Biochemist: The target is a creatinase N-terminal domain-containing protein from Synergistota.

Target sequence: MPAEHVWKRVEGVREALGKSDAEALVLFVFEGANWESMYYLTGFRGTSSAAVVTKKDAFLITDGRYLSQAQLQSPFTIVPQGQRHRNDTA

Starting minibinder: HEEEEEEEETVRRFQAALLGIAKALKKGKKGALAAAIFQIKGPTKKVAKLILKSVDKAIKKVKKSSSPLAPFALRFLKKLLRFLPTALDILLSQ

Backbone model:
Amino acid sequence: MPAEHVWKRVEGVREALGKSDAEALVLFVFEGANWESMYYLTGFRGTSSAAVVTKKDAFLITDGRYLSQAQLQSPFTIVPQGQRHRNDTA
Amino acid sequence: HEEEEEEEETVRRFQAALLGIAKALKKGKKGALAAAIFQIKGPTKKVAKLILKSVDKAIKKVKKSSSPLAPFALRFLKKLLRFLPTALDILLSQ
Repeated sequence: MPAEHVWKRVEGVREALGKSDAEALVLFVFEGANWESMYYLTGFRGTSSAAVVTKKDAFLITDGRYLSQAQLQSPFTIVPQGQRHRNDTA
Repeated sequence: HEEEEEEEETVRRFQAALLGIAKALKKGKKGALAAAIFQIKGPTKKVAKLILKSVDKAIKKVKKSSSPLAPFALRFLKKLLRFLPTALDILLSQ
């Protein structure tokens, strides 16, 4: 899925956040359901993930087995489940 | 004082979202899984702990339930516990 399509959908989420007092939207995938919404929003086709979209950033959380797939399929910042993202300016 | 009220409201909104998802799953609606979207106003460490505790309490209640919805609710709550701590850590770092 082209990254520009993903960012357009993220723009829609951020517009909705601006209409509320929320700072972030958190999306979770259930196996067999909701994976279509995750794919639509992030480009990630996996069945075990969560997404966090803030006004400035976008993160996709998955377990270590799917980190490489997520990096290929989604332009979101990929975060391993159970670890804080460590994206320093290094 | 005002900060405490915002924290309590954030927890209440999360708990209401869990209840809404459980009710929609009771009706067999797959659209309920799209309602697994939580709008969160930047949590504190205290709020993050309360949110996780709410999920743990809900799991304990579901495990004791004889409702035909219990298996579905349990799978959702376990999925939440797999990813919610990391999501909260991200939000705390914002």

Structural biologist: All structures and binding effects here are model predictions, untested by experiment.

Biochemist: What do the binder replacements Phe76Trp, Ile90Ser and Leu91Met do?

Structural biologist: The variant underperforms badly in silico, with no reliable placement on the target. The original side chains, all in helix 3, rest on hydrophobic target residues: Phe76 on Phe30, Ile90 on Phe59, Ile61 and Val79, and Leu91 on Val52. Small, polar serine seems especially ill suited there.

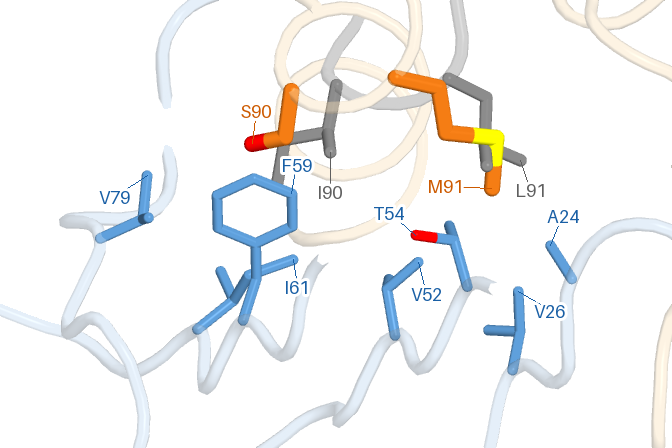
Leu91Met and Ile90Ser near target Val52, Phe59 and Ile61, with old side chains gray, new ones orange and target residues blue. Each close-up shows one of several predicted models, with close polar atoms joined by dashes; the description keeps to bonds found in a majority of the models.

Biochemist: And Ala34Ser, Ala35Lys and Lys46Arg?

Structural biologist: Predicted stability is essentially unchanged. Either residue at binder position 34 only grazes target Asn34, and the other two positions make no lasting contact.

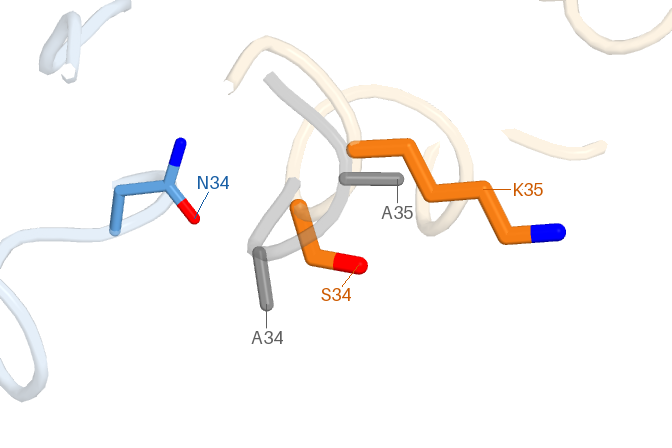
Ala34Ser and Ala35Lys beside target Asn34.

Biochemist: What about Ala34Ile, Arg82Asn and Leu91Ser?

Structural biologist: They are predicted to destabilize the complex, leaving its arrangement uncertain. Asparagine cannot reproduce Arg82's salt bridge to target Asp63, and serine offers target Val52 less nonpolar surface than leucine. Either could contribute.

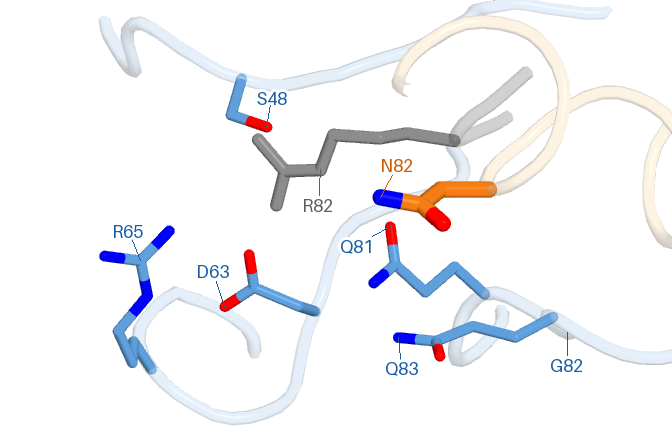
Arg82Asn near target Asp63, Arg65 and Gln81.

Biochemist: Suppose we combine Ala34Ser, Ile37Thr and Phe72Tyr.

Structural biologist: This variant outperforms the start in silico and becomes the baseline. The binder's loop residue Ser34 now hydrogen-bonds to target Asn34, pairs backbones with Phe30 and touches Glu31. Thr37 keeps isoleucine's contact with target Leu25 but loses Leu27, while Tyr72 makes no persistent contact. The serine appeared earlier without these bonds, so its apparent benefit probably depends on context.

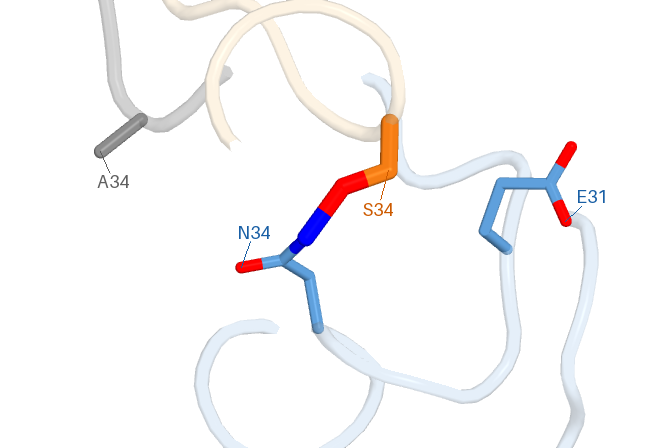
Ala34Ser near target Glu31 and Asn34, with the old binder overlaid on the new pose.

Biochemist: How do Phe83Leu, Leu84Ala and Ile90Trp fare on that baseline?

Structural biologist: They underperform severely in silico, and no dependable complex emerges. Binder Phe83 occupies a site that includes target Phe28, Ala50, Ile61 and Gln81, with Leu84 also against Phe28. Shrinking both may leave a cavity, while tryptophan may crowd Ile90's site.

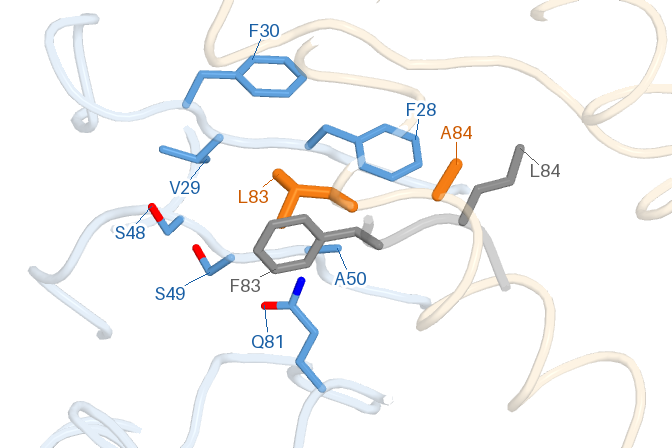
Phe83Leu and Leu84Ala near target Phe28, Ala50 and Gln81.

Biochemist: And Arg13Asn, Ala17Val and Leu80Phe?

Structural biologist: Together they are predicted to stabilize the complex, and all carry forward. The first two lie in helix 1, off the interface. Leu80 touches target Phe28 and Phe30; Phe80 touches only Phe28, perhaps gaining a better fit between aromatic rings. Binder Thr37 also acquires a hydrogen bond to target Val26's backbone.

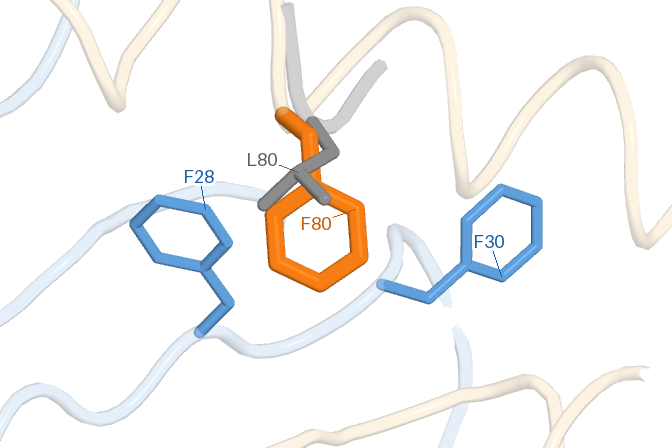
Leu80Phe beside target Phe28 and Phe30.

Biochemist: What happens with Ala35Lys and Gln39Val?

Structural biologist: The pair outperforms the baseline in silico and is adopted. Both sit in the binder's strand. Lys35 retains alanine's contacts with target Val29 and Asn34 and adds a hydrogen bond to Ser37. Val39 gives up glutamine's contact with target Leu17 and bond to Ser20, keeps Ala22 and gains Leu25. Valine favors strands and suits these nonpolar neighbors, though the credit cannot be divided.

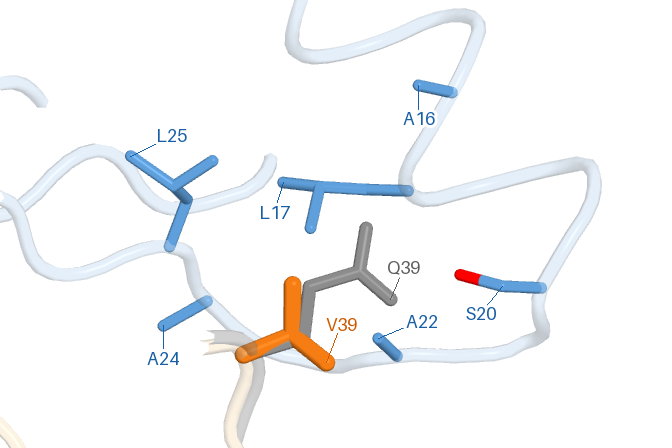
Gln39Val among target Leu17, Ser20, Ala22 and Leu25.

Biochemist: What of Lys46Arg with Lys79Glu?

Structural biologist: Strong destabilization of the complex is predicted. Binder position 46 stays off the interface. Lys79 lies along target Phe28, Phe30 and Ser48; the shorter glutamate loses Phe28, though it hydrogen-bonds to Ser48. Binder Ser34 also loses its bonds to target Phe30 and Asn34, which may matter more.

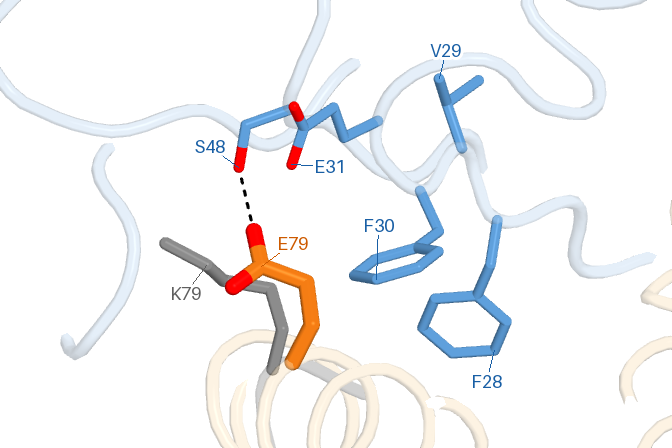
Lys79Glu near target Phe28, Phe30 and Ser48.

Biochemist: And Lys79Glu with Glu6Lys and Leu81Arg?

Structural biologist: That variant roughly matches the baseline in silico and is not adopted. Lys6 turns a likely repulsion from target Asp21 into a salt bridge, Glu79 touches only target Phe30, and Arg81 makes no stable contact. Glutamate can thus be tolerated at 79, here with binder Ser34's bonds intact.

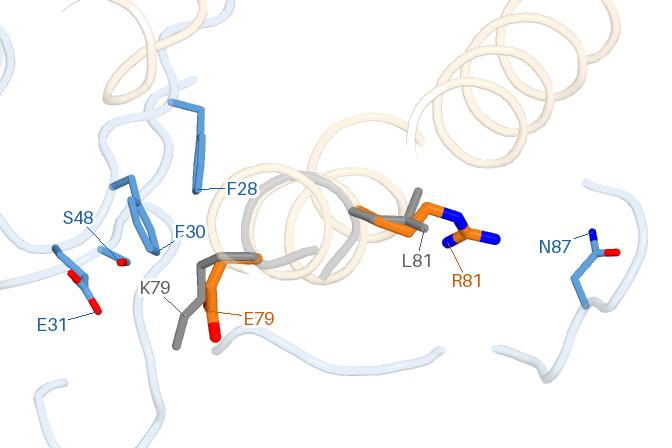
Lys79Glu and Leu81Arg near target Phe28, Phe30 and Asn87.

Biochemist: How about Lys26Asp, Lys46Arg and Ala70Lys?

Structural biologist: In silico, they underperform by a wide margin. None of these positions holds a contact before or after, so direct interactions do not explain it. Binder Ser34 loses its bonds again, suggesting an indirect effect on the loop.

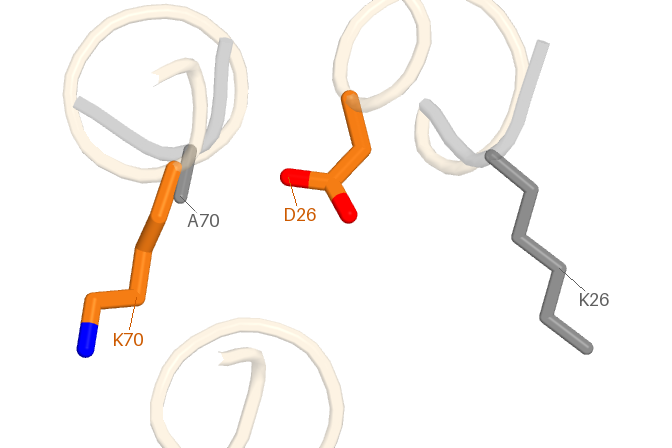
Lys26Asp and Ala70Lys, with the old binder overlaid on the new pose and no target residue close enough to draw.

Biochemist: What if Glu6Lys is paired with Leu52Phe?

Structural biologist: The pair is predicted to destabilize the complex, despite Lys6's salt bridge to target Asp21. Position 52, in helix 2, stays off the interface, but binder Val39 loses its contact with target Ala22. The larger ring may disturb the binder's own packing.

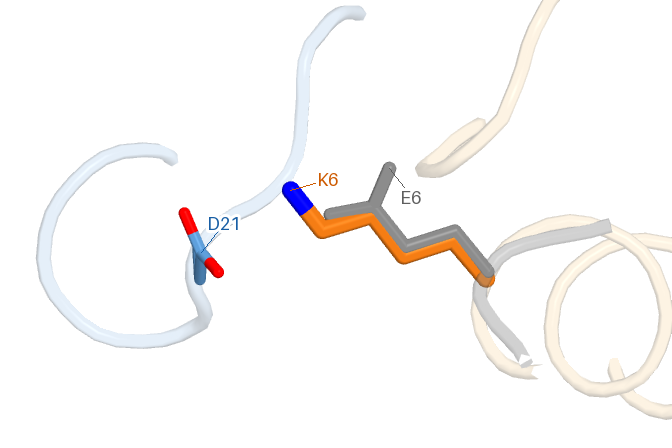
Glu6Lys beside target Asp21.

Biochemist: And Thr37Tyr, Phe76Met and Arg82Asn?

Structural biologist: This variant underperforms in silico. Tyr37 touches target Leu27 instead of Leu25, and Met76 keeps target Phe30 but loses Phe28, perhaps for want of a broad aromatic face. Position 82 remains marginal, while binder Ser34's bonds disappear.

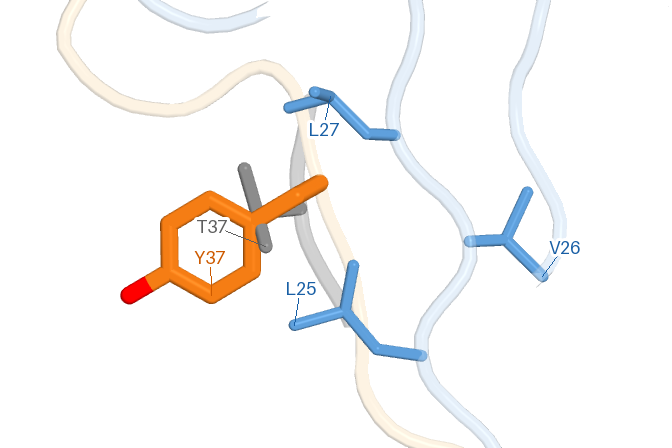
Thr37Tyr near target Leu25, Val26 and Leu27.

Biochemist: What comes of Arg82Ser, Phe83Asn and Ile90Gln?

Structural biologist: They are predicted to destabilize the complex greatly, and the binder finds no convincing position. Arg82 only brushes the target in this baseline, so the likelier cause is putting polar amides where Phe83 and Ile90 cover hydrophobic surface around target Ile61.

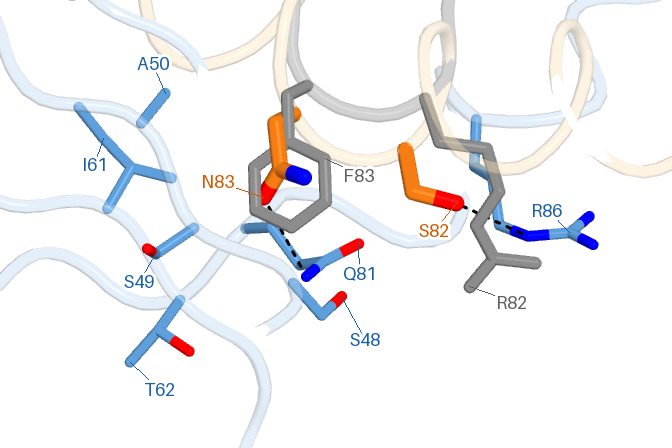
Phe83Asn and Arg82Ser near target Ala50, Ile61 and Gln81.

Biochemist: And Lys35Arg, Arg82Ser and Phe83Gly?

Structural biologist: That combination underperforms drastically in silico, with no trustworthy bound structure. Arginine preserves Lys35's charge, but glycine removes the whole ring from the site around target Phe28 and Ile61 and may loosen helix 3.

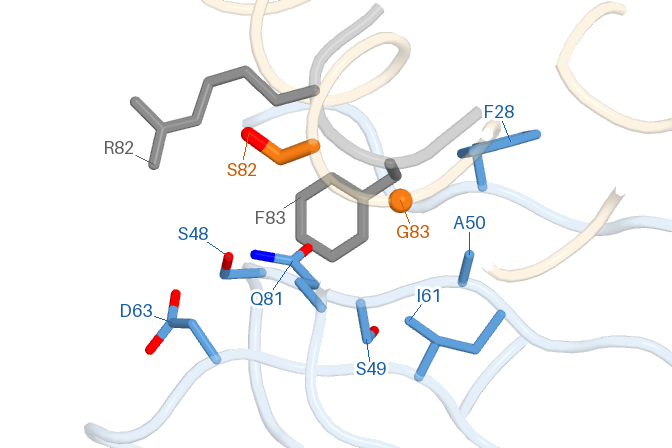
Phe83Gly and Arg82Ser near target Phe28, Ile61 and Asp63.

Biochemist: How do Lys35Gln and Phe80Leu compare?

Structural biologist: The prediction is a sharply destabilized complex. Gln35 loses lysine's contacts with target Val29, Asn34 and Ser37, and neighboring binder Ser34 loses its bonds. Leu80 still touches target Phe28, although undoing the aromatic replacement may also cost something.

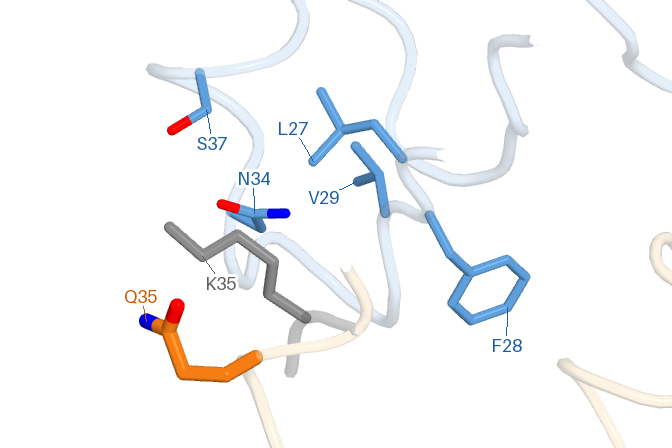
Lys35Gln near target Val29, Asn34 and Ser37.

Biochemist: What about Leu33Ala, Phe38Leu and Leu91Pro?

Structural biologist: They underperform heavily in silico, leaving the binding mode unresolved. Binder Leu33 is peripheral, but Phe38 lies against target Val26 and pairs with its backbone. Leu91 covers target Ala24 and Val52, and proline there could distort the helix.

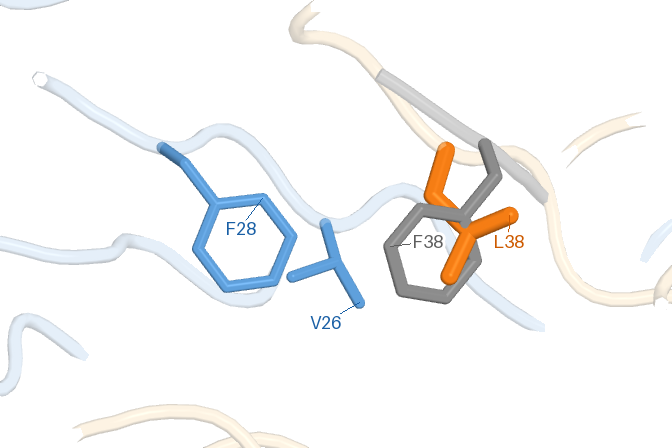
Phe38Leu beside target Val26 and Phe28.

Biochemist: And Tyr72Val, Phe76Tyr and Ala87Tyr?

Structural biologist: These are predicted to destabilize the complex severely, with no credible docking. Binder Tyr72 and Phe76 both meet target Phe30, so one ring is lost and another gains a polar hydroxyl. Ala87 sits close to target Val52 and Ile61, where tyrosine may not fit.

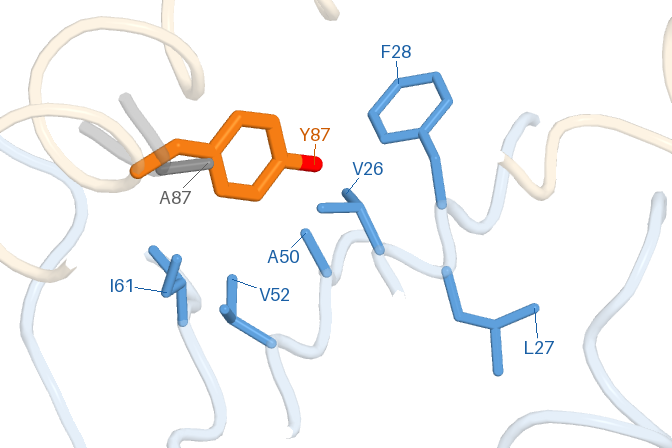
Ala87Tyr near target Phe28, Val52 and Ile61.

Biochemist: What do Ser34Leu, Phe38Met and Arg75Pro do?

Structural biologist: The variant greatly underperforms in silico. Leu34 loses serine's bonds to target Phe30 and Asn34, while Met38 still touches target Val26. Pro75 forfeits arginine's contact with target Phe30 and salt bridge to Glu31, and may kink helix 3.

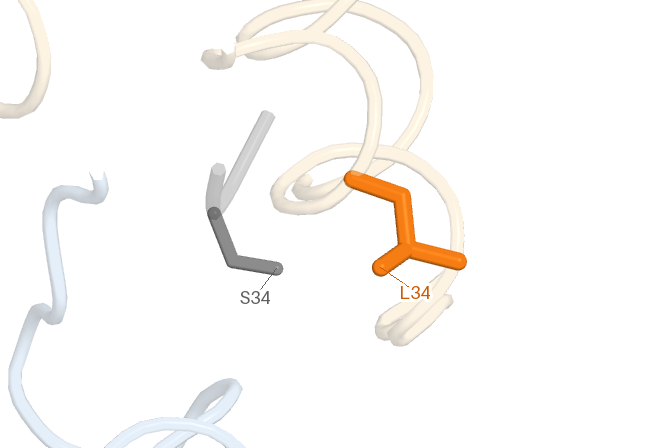
Ser34Leu, with the old binder overlaid on the new pose and no target residue close enough to draw.

Biochemist: And Val39Ala with Arg82Tyr?

Structural biologist: A large destabilization of the complex is predicted. Tyr82 gains packing and hydrogen bonds with target Asp63 and Gln81, but Ala39 scarcely reaches target Ala22 and Leu25, and binder Ser34's bonds vanish. The new helix contacts apparently cannot compensate.

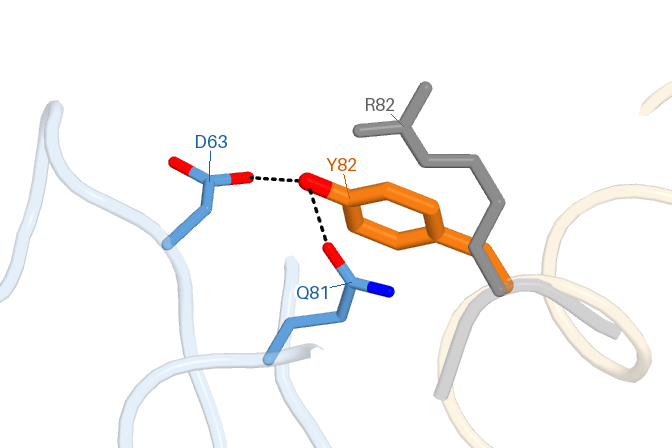
Arg82Tyr beside target Asp63 and Gln81.

Biochemist: Which design is best overall?

Structural biologist: The baseline carrying Arg13Asn, Ala17Val, Ala34Ser, Ala35Lys, Ile37Thr, Gln39Val, Phe72Tyr and Leu80Phe. It far outperforms the start in silico, with a confidently predicted interface.

Final sequence: HEEEEEEEETVRNFQAVLLGIAKALKKGKKGALSKATFVIKGPTKKVAKLILKSVDKAIKKVKKSSSPLAPYALRFLKKFLRFLPTALDILLSQ

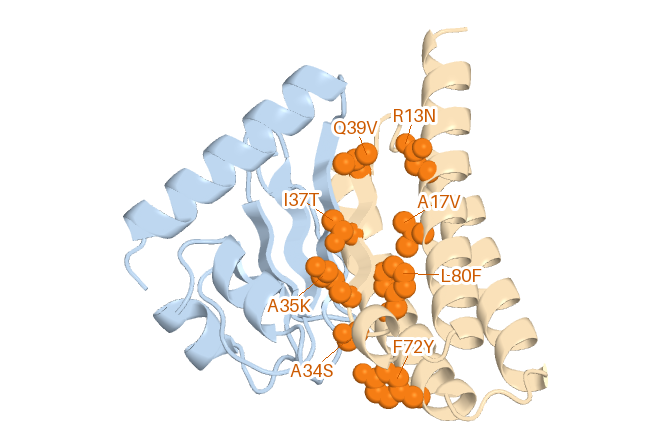
The whole final complex, with the target pale blue, the binder pale orange and side chains that differ from the start as orange spheres.

Biochemist: So what does this target want from a binder?

Structural biologist: The predictions favor a strand beside a largely hydrophobic helix face. Binder Ala36, Phe38 and Ile40 pair backbones with the target between Glu23 and Phe28, while Thr37 and Val39 offer branched side chains to target Leu25. Small, polar Ser34 and long Lys35 supply hydrogen bonds around target Phe30, Asn34 and Ser37.

On helix 3, they favor aromatics at 72, 76 and 80 against target Phe28 and Phe30, arginine at 75 for target Glu31, and phenylalanine at 83 between target Phe28 and Ile61. A small residue at 87 and aliphatic ones at 90 and 91 suit the surface around target Val52 and Ile61.

Since replacements come in groups, individual preferences remain inferences. Still, the predictions argue against small or polar residues at 83, 90 and 91, prolines in helix 3, and changes, even distant ones, that cost binder Ser34 its bonds.